# Side-chain changes in a minibinder against a YwqK family antitoxin

The target was a toxin-antitoxin system YwqK family antitoxin from Eubacteriales.

Target sequence: MERTAIDEAIILKKGINFDNLAFEYCSDRILDNYEENGGKPFTGITYELYDNGRISYYCYYVNGFSEGDFVKFYKDGTIRSISKMKRGKCTEETEWYQDGKIKEKGIYNCGICLSNEKWDEQGNLVYEKVSPTESEMLLIKKLSSVNYE

Starting binder: MRSRLSIRLIGDDDDDELYMLILHTRVNDDDDGGRSRKALLRVYLRYRGDKVTRIDVQSQQISKSVARRVAEALLPIAAVIIRRLRRRRR

Modelled complex:
């Protein structure tokens, strides 16, 4: 995963602060206004700010669900993590320490961790899950054959 | 904003169940000086019988460490709701 992001100035100009968005009732879908005020599924870019005014993250949304890149930052503006989102679900995430050394990588499918690696600040691998377990593979197979929302 | 929790079974195989929890809440994020954030948490709970065997969390608004703590705090409430869901499935 490449450690790159959209320019902060573009996000601030084109995006909407997440505090101005609303949740759909008992759902992970995001609306552009409160449901009672006629809010519709949000499409666009959202962000939030640290207390120093720098963006803390930005995320793309399509029809109320996160889609594409979700990028988090440290307070100094360096990239903290990049997640790949599909219909509101994270499929891949990479996190770095502030100095740019890799901290964690994860691959996911429908909430099941397929693989994960973690490193300490010295660059030593301290945790590794290479593949799903047999029970996880069976759950993944059942989830793939059943539609759920 | 008032906190709201929903729980849904999304997969099962024999005694192995996967639940998805959606929580809307406001939390303090220690990684951002304890700043209060409006958050949507998606929590995946794996059960084998009455034991939670795995917890995976996703949130875009708060740190993974904060999201994990919130998810762990939800476990007692989730257990009650899940017992009710299991009874209705019979």
């Amino acid at each position: 995963m490449e450690r790159t992001a959209i320019d902060e100035a573009i996000i601030l100009k084109k995006g909407i602060n997440f505090d101005n968005l609303a949740f759909e009732y008992c759902s992970d879908r995001i609306l552009d206004n409160y449901e009672e005020n006629g809010g519709k599924p949000f499409t666009g870019i959202t962000y939030e700010l640290y207390d120093n005014g720098r963006i803390s993250y930005y995320c793309y949304y399509v029809n109320g669900f996160s889609e594409g890149d979700f990028v988090k930052f440290y307070k100094d503006g360096t990239i903290r993590s990049i997640s790949k989102m599909k219909r509101g679900k994270c499929t891949e995430e990479t996190e770095w320490y502030q100095d740019g050394k890799i901290k964690e990588k994860g691959i996911y499918n429908c909430g099941i961790c397929l693989s994960n690696e973690k490193w300490d600040e010295q660059g030593n691998l301290v945790y590794e899950k290479v593949s799903p377990t047999e029970s996880e593979m069976l759950l993944i197979k059942k989830l793939s054959s059943v539609n759920y929302e | 904003m008032r906190s709201r929790l929903s729980i849904r079974l999304i997969g099962d195989d024999d005694d192995d169940e996967l639940y998805m929890l959606i929580l809307h809440t406001r939390v303090n994020d220690d990684d951002d000086g304890g700043r209060s954030r409006k958050a949507l948490l998606r929590v995946y709970l794996r059960y084998r019988g009455d034991k939670v065997t795995r917890i995976d969390v996703q949130s875009q608004q708060i740190s993974k460490s904060v999201a994990r703590r919130v998810a762990e705090a939800l476990l007692p409430i989730a257990a009650v709701i899940i017992r009710r869901l299991r009874r209705r499935r019979r």

All structures and binding outcomes here came from prediction, and none was measured.

## 1. R26A

R26A was strongly disfavored by the calculation. On the binder's second strand, R26 had formed a salt bridge with target D19. Alanine removed both the positive charge and the long side chain, and no reliable pose emerged. The starting design remained the parent.

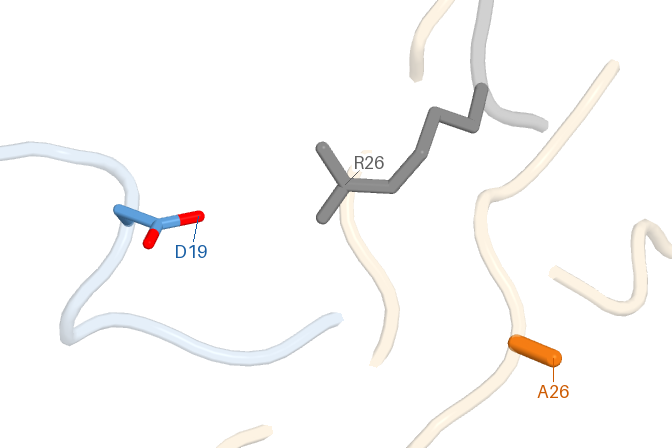
R26A laid onto the parent's pose near target D19, with the old side chain gray, the new one orange and target residues blue. Here and below, any dashes link polar atoms that lie close in one sampled model; some don't hold up in repeat predictions, and the text doesn't count them.

## 2. I22V

Computed binding held level with I22V. Isoleucine on the binder's second strand had rested against target S27 and D28, while the shorter valine reached only D28. The S27 contact appeared dispensable, but the change was not kept.

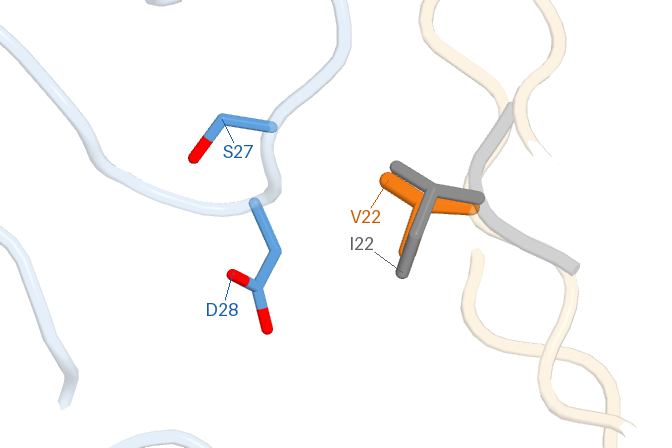
I22V beside target S27 and D28.

## 3. K64F

K64F ranked far lower than the parent. From the binder's helix, K64 had paired with target E93 and E104. The variant could not be placed with confidence, plausibly because a bulky, uncharged ring suited those carboxylates poorly.

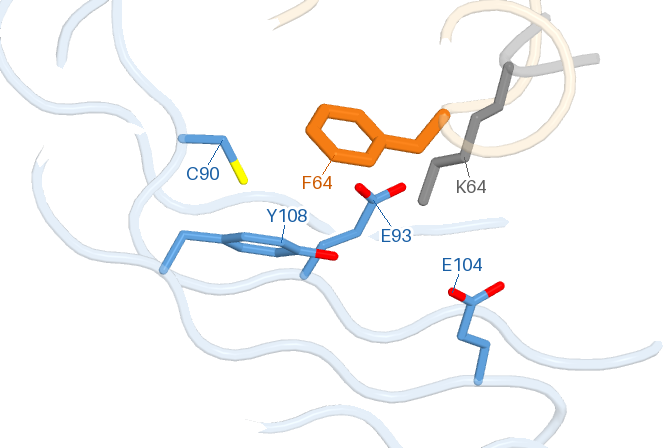
K64F with target C90, E93, E104 and Y108.

## 4. Y44R

With Y44R, computed binding went down sharply. Y44, on the binder's third strand, had lain against target C110 and G111. Arginine left the pose uncertain, suggesting that a flexible, charged side chain was a poor substitute for the ring's packing surface.

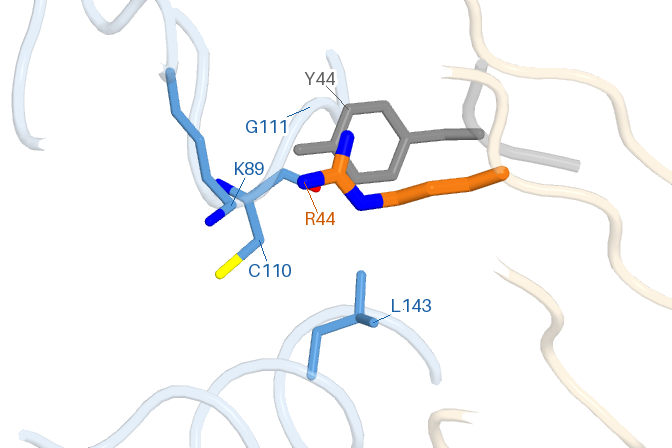
Y44R near target K89, C110, G111 and L143.

## 5. Y44H

The calculation strongly disfavored Y44H, which also gave no dependable pose. Histidine retained a ring, but a smaller and more polar one. Hydrophobic character may therefore have mattered more than aromaticity at this binder position.

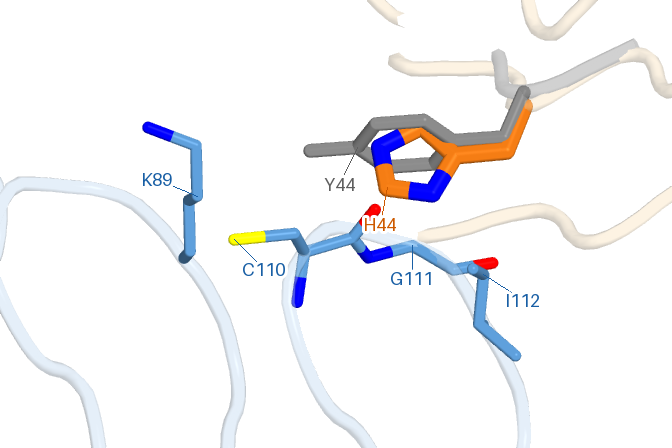
Y44H laid onto the parent's pose near target K89, C110, G111 and I112.

## 6. R54E

R54E ranked higher and became the new parent. On the binder's fourth strand, R54 had sat close to another positive charge, target K129. Glutamate removed that pairing and touched target S135, although it brought its own like charge near target E136.

The surrounding contacts shifted too. Binder L18 left target I112 for L139 and K142, binder Y44 traded target C110 for L143, and binder I10 largely lost its contact with target L143. Relief of the repulsion and closer packing on this helical part of the target may both have contributed.

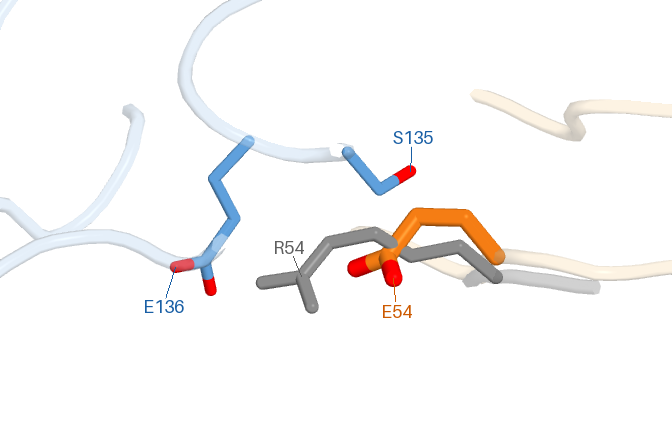
R54E near target S135 and E136, with the old binder laid onto the new pose.

## 7. H24N

H24N left the ranking essentially unchanged and was not carried forward. H24, on the binder's second strand, had packed against target F23 and hydrogen-bonded to the backbone of target S27. Asparagine kept only the F23 contact, so the hydrogen bond did not seem essential.

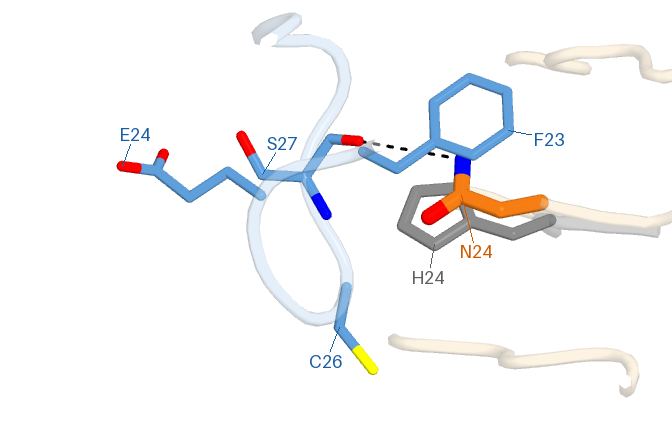
H24N with target F23, E24, C26 and S27.

## 8. R26K

The calculation neither favored nor disfavored R26K, and the parent stayed. Lysine lost the salt bridge to target D19 and found no steady partner, while binder R37 gained a contact with target Y57. The bridge alone thus could not account for the alanine result. Lysine's positive charge or its length may have been enough.

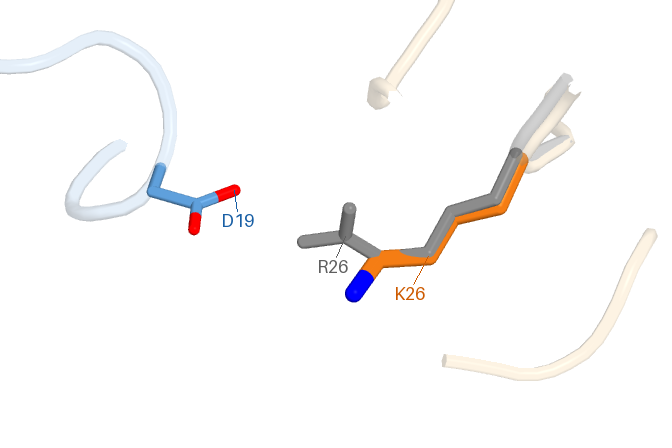
R26K near target D19.

## 9. Y44L

Y44L ranked alongside the parent and did not replace it. By now binder Y44 lay against target L139 and L143, and leucine kept the L143 contact. This fitted a preference for hydrophobic side chains, with the caveat that arginine and histidine had been tried on the earlier parent, where the position had different neighbors.

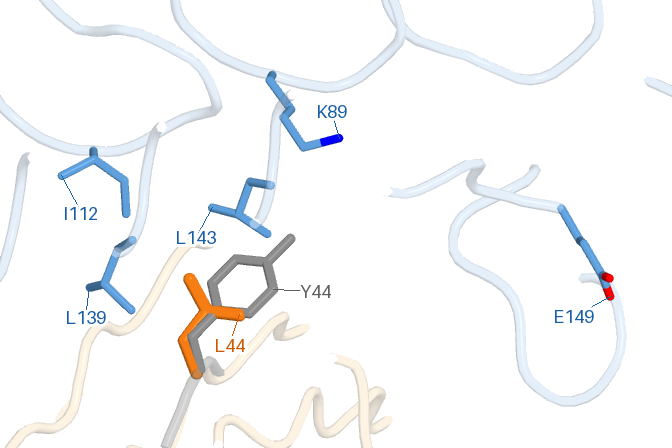
Y44L among target K89, I112, L139, L143 and E149.

## 10. I10V

I10V made no real difference to computed binding and was set aside. On the binder's first strand, isoleucine had only grazed target L143, and valine just brushed target V146. There was probably little packing to gain or lose.

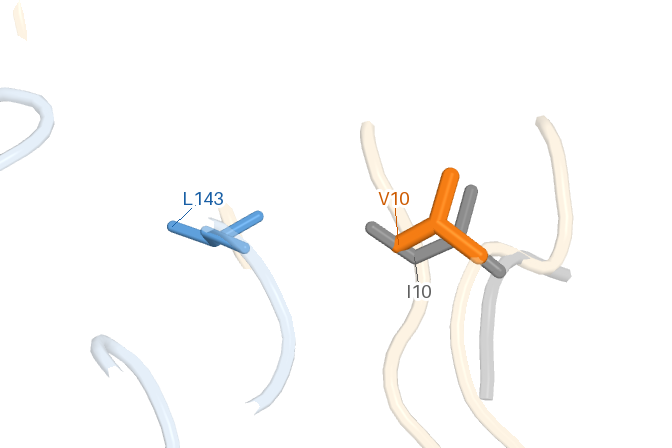
I10V near target L143.

## 11. L40F

The ranking stayed about level after L40F, so leucine was retained. L40, on the binder's third strand, had contacted target F23 and D28. Phenylalanine kept both and added target S27, and binder I22 picked up target C26. Binder R42 also came near the like charge of target K89, which may have offset the extra packing.

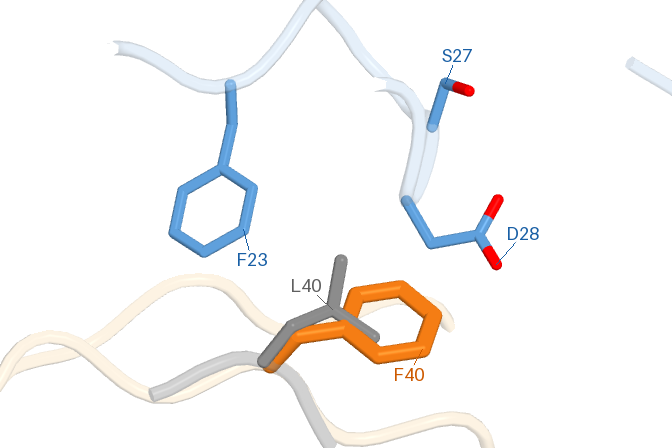
L40F against target F23, S27 and D28.

## 12. L40M

L40M was also a draw with the parent and was not adopted. Methionine touched target F23 and D28 as leucine had, although binder R46 lost its hydrogen bond to target S135. Position 40 seemed to accept hydrophobic side chains of quite different shapes.

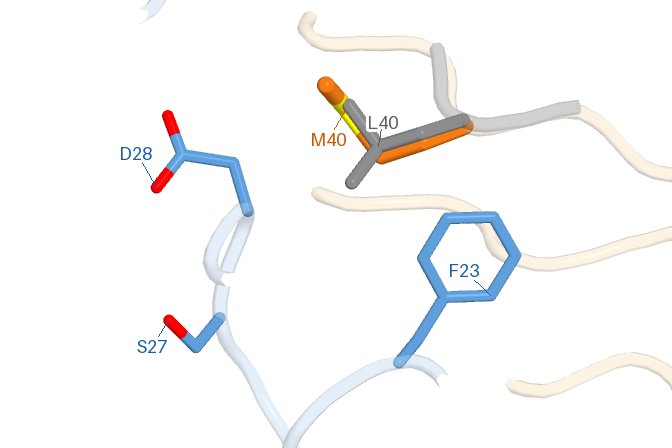
L40M against target F23, S27 and D28.

## 13. K38M

Computed binding barely moved with K38M, leaving the parent in place. K38, on the binder's third strand, had packed against target F18, D19 and F23 and hydrogen-bonded to the backbone of target D19 and L21. Methionine kept only F18. New contacts from binder I10 to target K142 and from binder D32 to target Y50 may have compensated, or the lysine may have contributed less than its contacts implied.

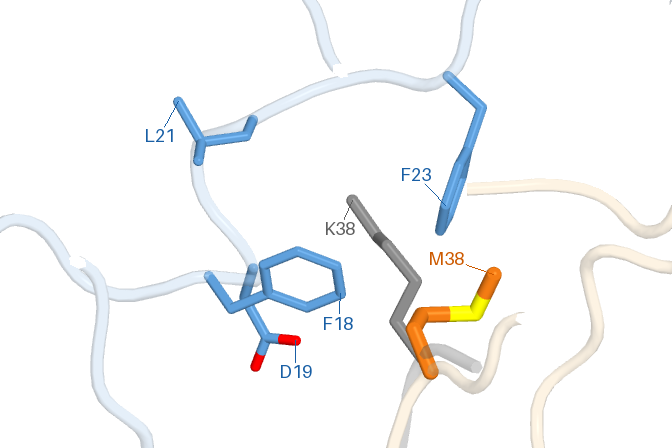
K38M with target F18, D19, L21 and F23.

## 14. R26E

Computed binding went down with R26E. Glutamate lost the salt bridge to target D19 and made no steady contact, and a bridge gained between binder D31 and target R80 did not rescue it. Taken with alanine and lysine, this suggested a preference for positive charge near D19. The contacts did not explain why the drop was smaller than with alanine, which had been tried on a different parent.

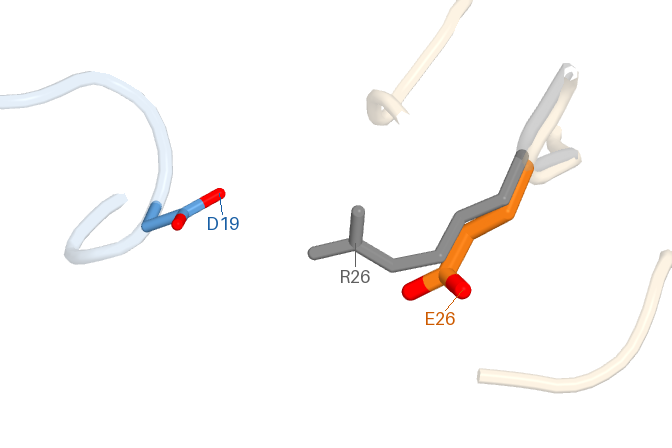
R26E near target D19.

## 15. H24V

H24V ranked far lower, with no trustworthy pose. The histidine's contacts with target F23 and S27 were at stake, but asparagine had already given up the S27 hydrogen bond without penalty. Valine's branched, nonpolar side chain perhaps fitted poorly beside this target loop, where both polar residues had been accommodated.

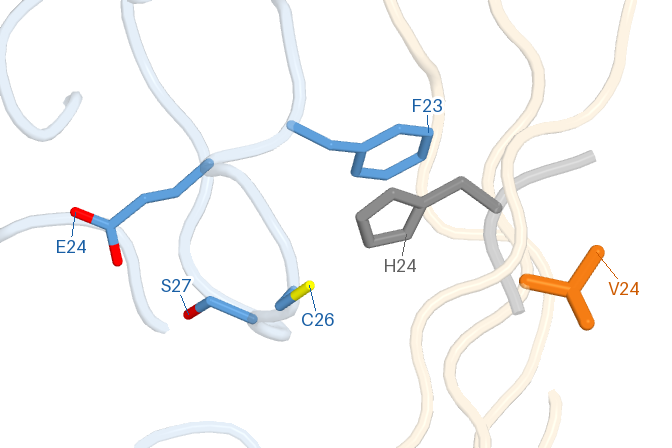
H24V laid onto the parent's pose near target F23, E24, C26 and S27.

## 16. R4A

The calculation was indifferent to R4A, and the change was dropped. R4, on the binder's first strand, had leaned on target Y25, whereas alanine made no lasting contact. That packing apparently added little.

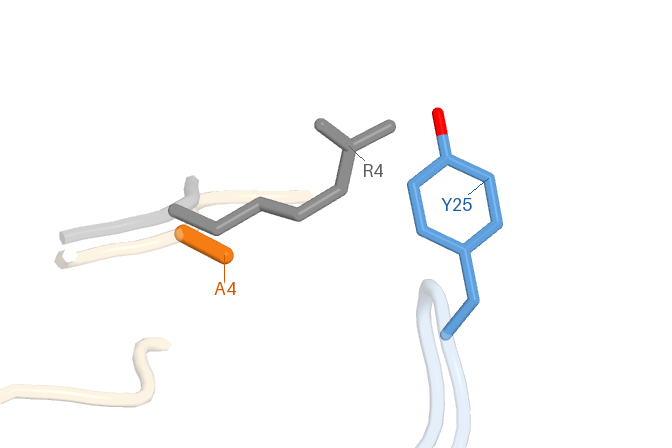
R4A near target Y25.

## 17. K38P

K38P ranked about even with the parent, which was retained. Proline touched target F18 and D19 but gave up target F23 and the backbone hydrogen bonds, and binder D32 again met target Y50. Like methionine, it suggested that lysine's bonds were optional. Proline often disrupts strands, so this tolerance should not be assumed elsewhere.

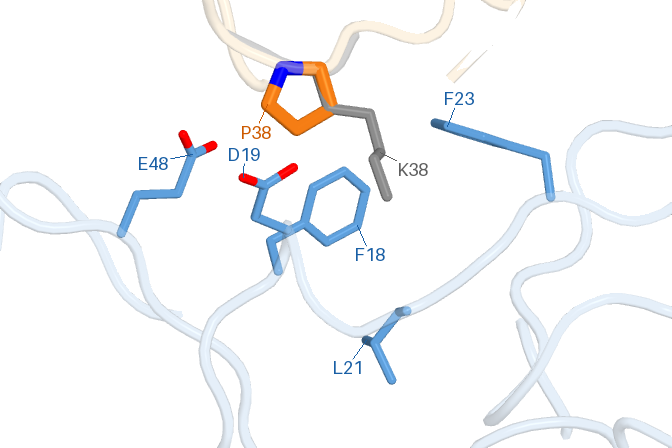
K38P with target F18, D19, L21, F23 and E48.

## 18. A67R

A67R was favored by the calculation and joined R54E in the parent. Alanine on the binder's helix had made no steady target contact, and arginine's only notable neighbor was the like-charged target K72, so direct contacts did not explain the gain.

The effect may have been indirect. Binder Q61 gained a hydrogen bond to target E48, binder D32 packed against target Y50, and binder D56 was no longer close to the like charge of target E136. In exchange, binder Q61 lost packing on target Y57, and binder K64 lost its bridge to target E93.

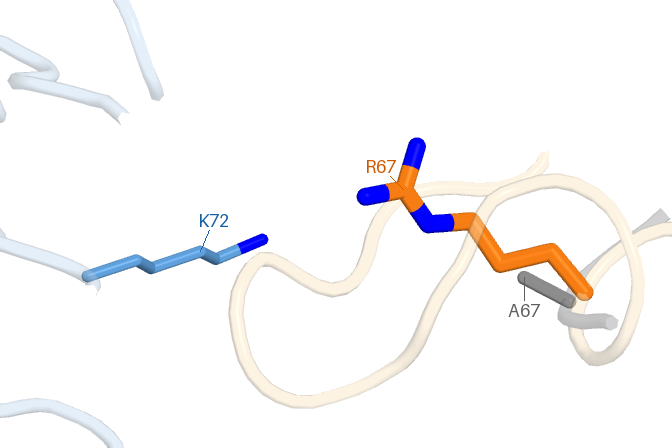
A67R near target K72.

## 19. Q60P

Computed binding was much the same with Q60P, which was not kept. In a binder loop, Q60 had packed against target F70 and M85, with a hydrogen bond to target S83 and another from its backbone to target K72. Proline preserved the F70 packing and the backbone bond, suggesting that the other contacts were expendable.

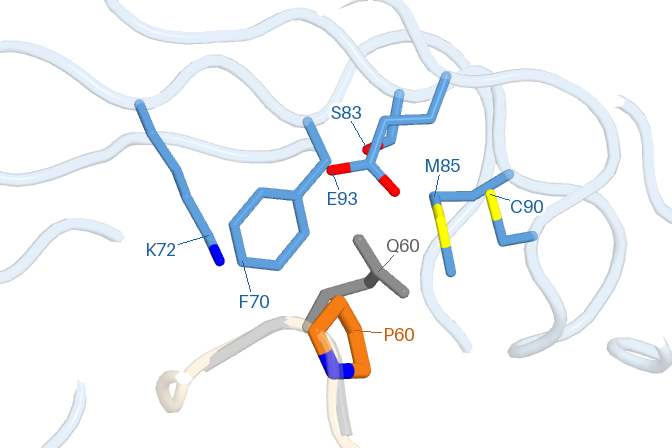
Q60P with target F70, K72, S83, M85, C90 and E93.

## What the predictions favored

The best design carried R54E+A67R. It ranked far higher than the start and had a confidently predicted interface.

Final binder: MRSRLSIRLIGDDDDDELYMLILHTRVNDDDDGGRSRKALLRVYLRYRGDKVTEIDVQSQQISKSVRRRVAEALLPIAAVIIRRLRRRRR

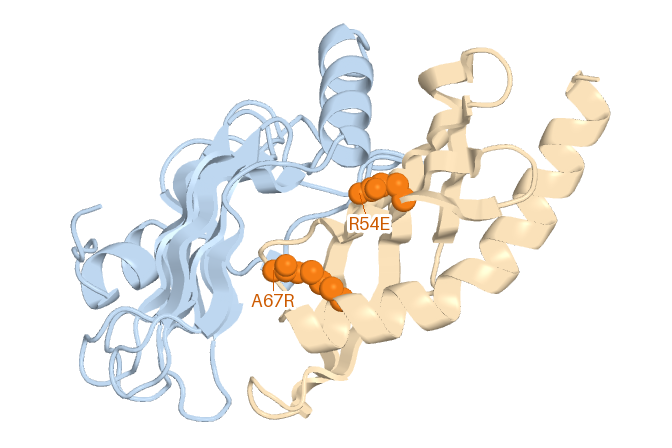
The final complex, with the target pale blue, the binder pale orange and the side chains that differ from the start shown as orange spheres.

Binder positions 24, 26, 44 and 64 were the most sensitive. The predictions favored histidine or asparagine at 24 beside target F23, and arginine or lysine at 26 near target D19. They favored tyrosine or leucine at 44 against target L143, and lysine over phenylalanine at 64 facing target E104. Glutamate at 54 and arginine at 67 each raised computed binding, possibly through shifts in other contacts.

Binder L18 packed against target L139, K142 and L143, while binder R37 and R42 paired with target E48 and D28. None of the three was varied, so their importance remained untested. Binder positions 4, 10, 22, 38, 40 and 60 tolerated every change tried, without gaining from any.

The calculation argued against alanine or glutamate at binder position 26, valine at 24, arginine or histidine at 44, and an aromatic ring in place of the charge at 64. It also preferred to avoid arginine at 54, close to target K129.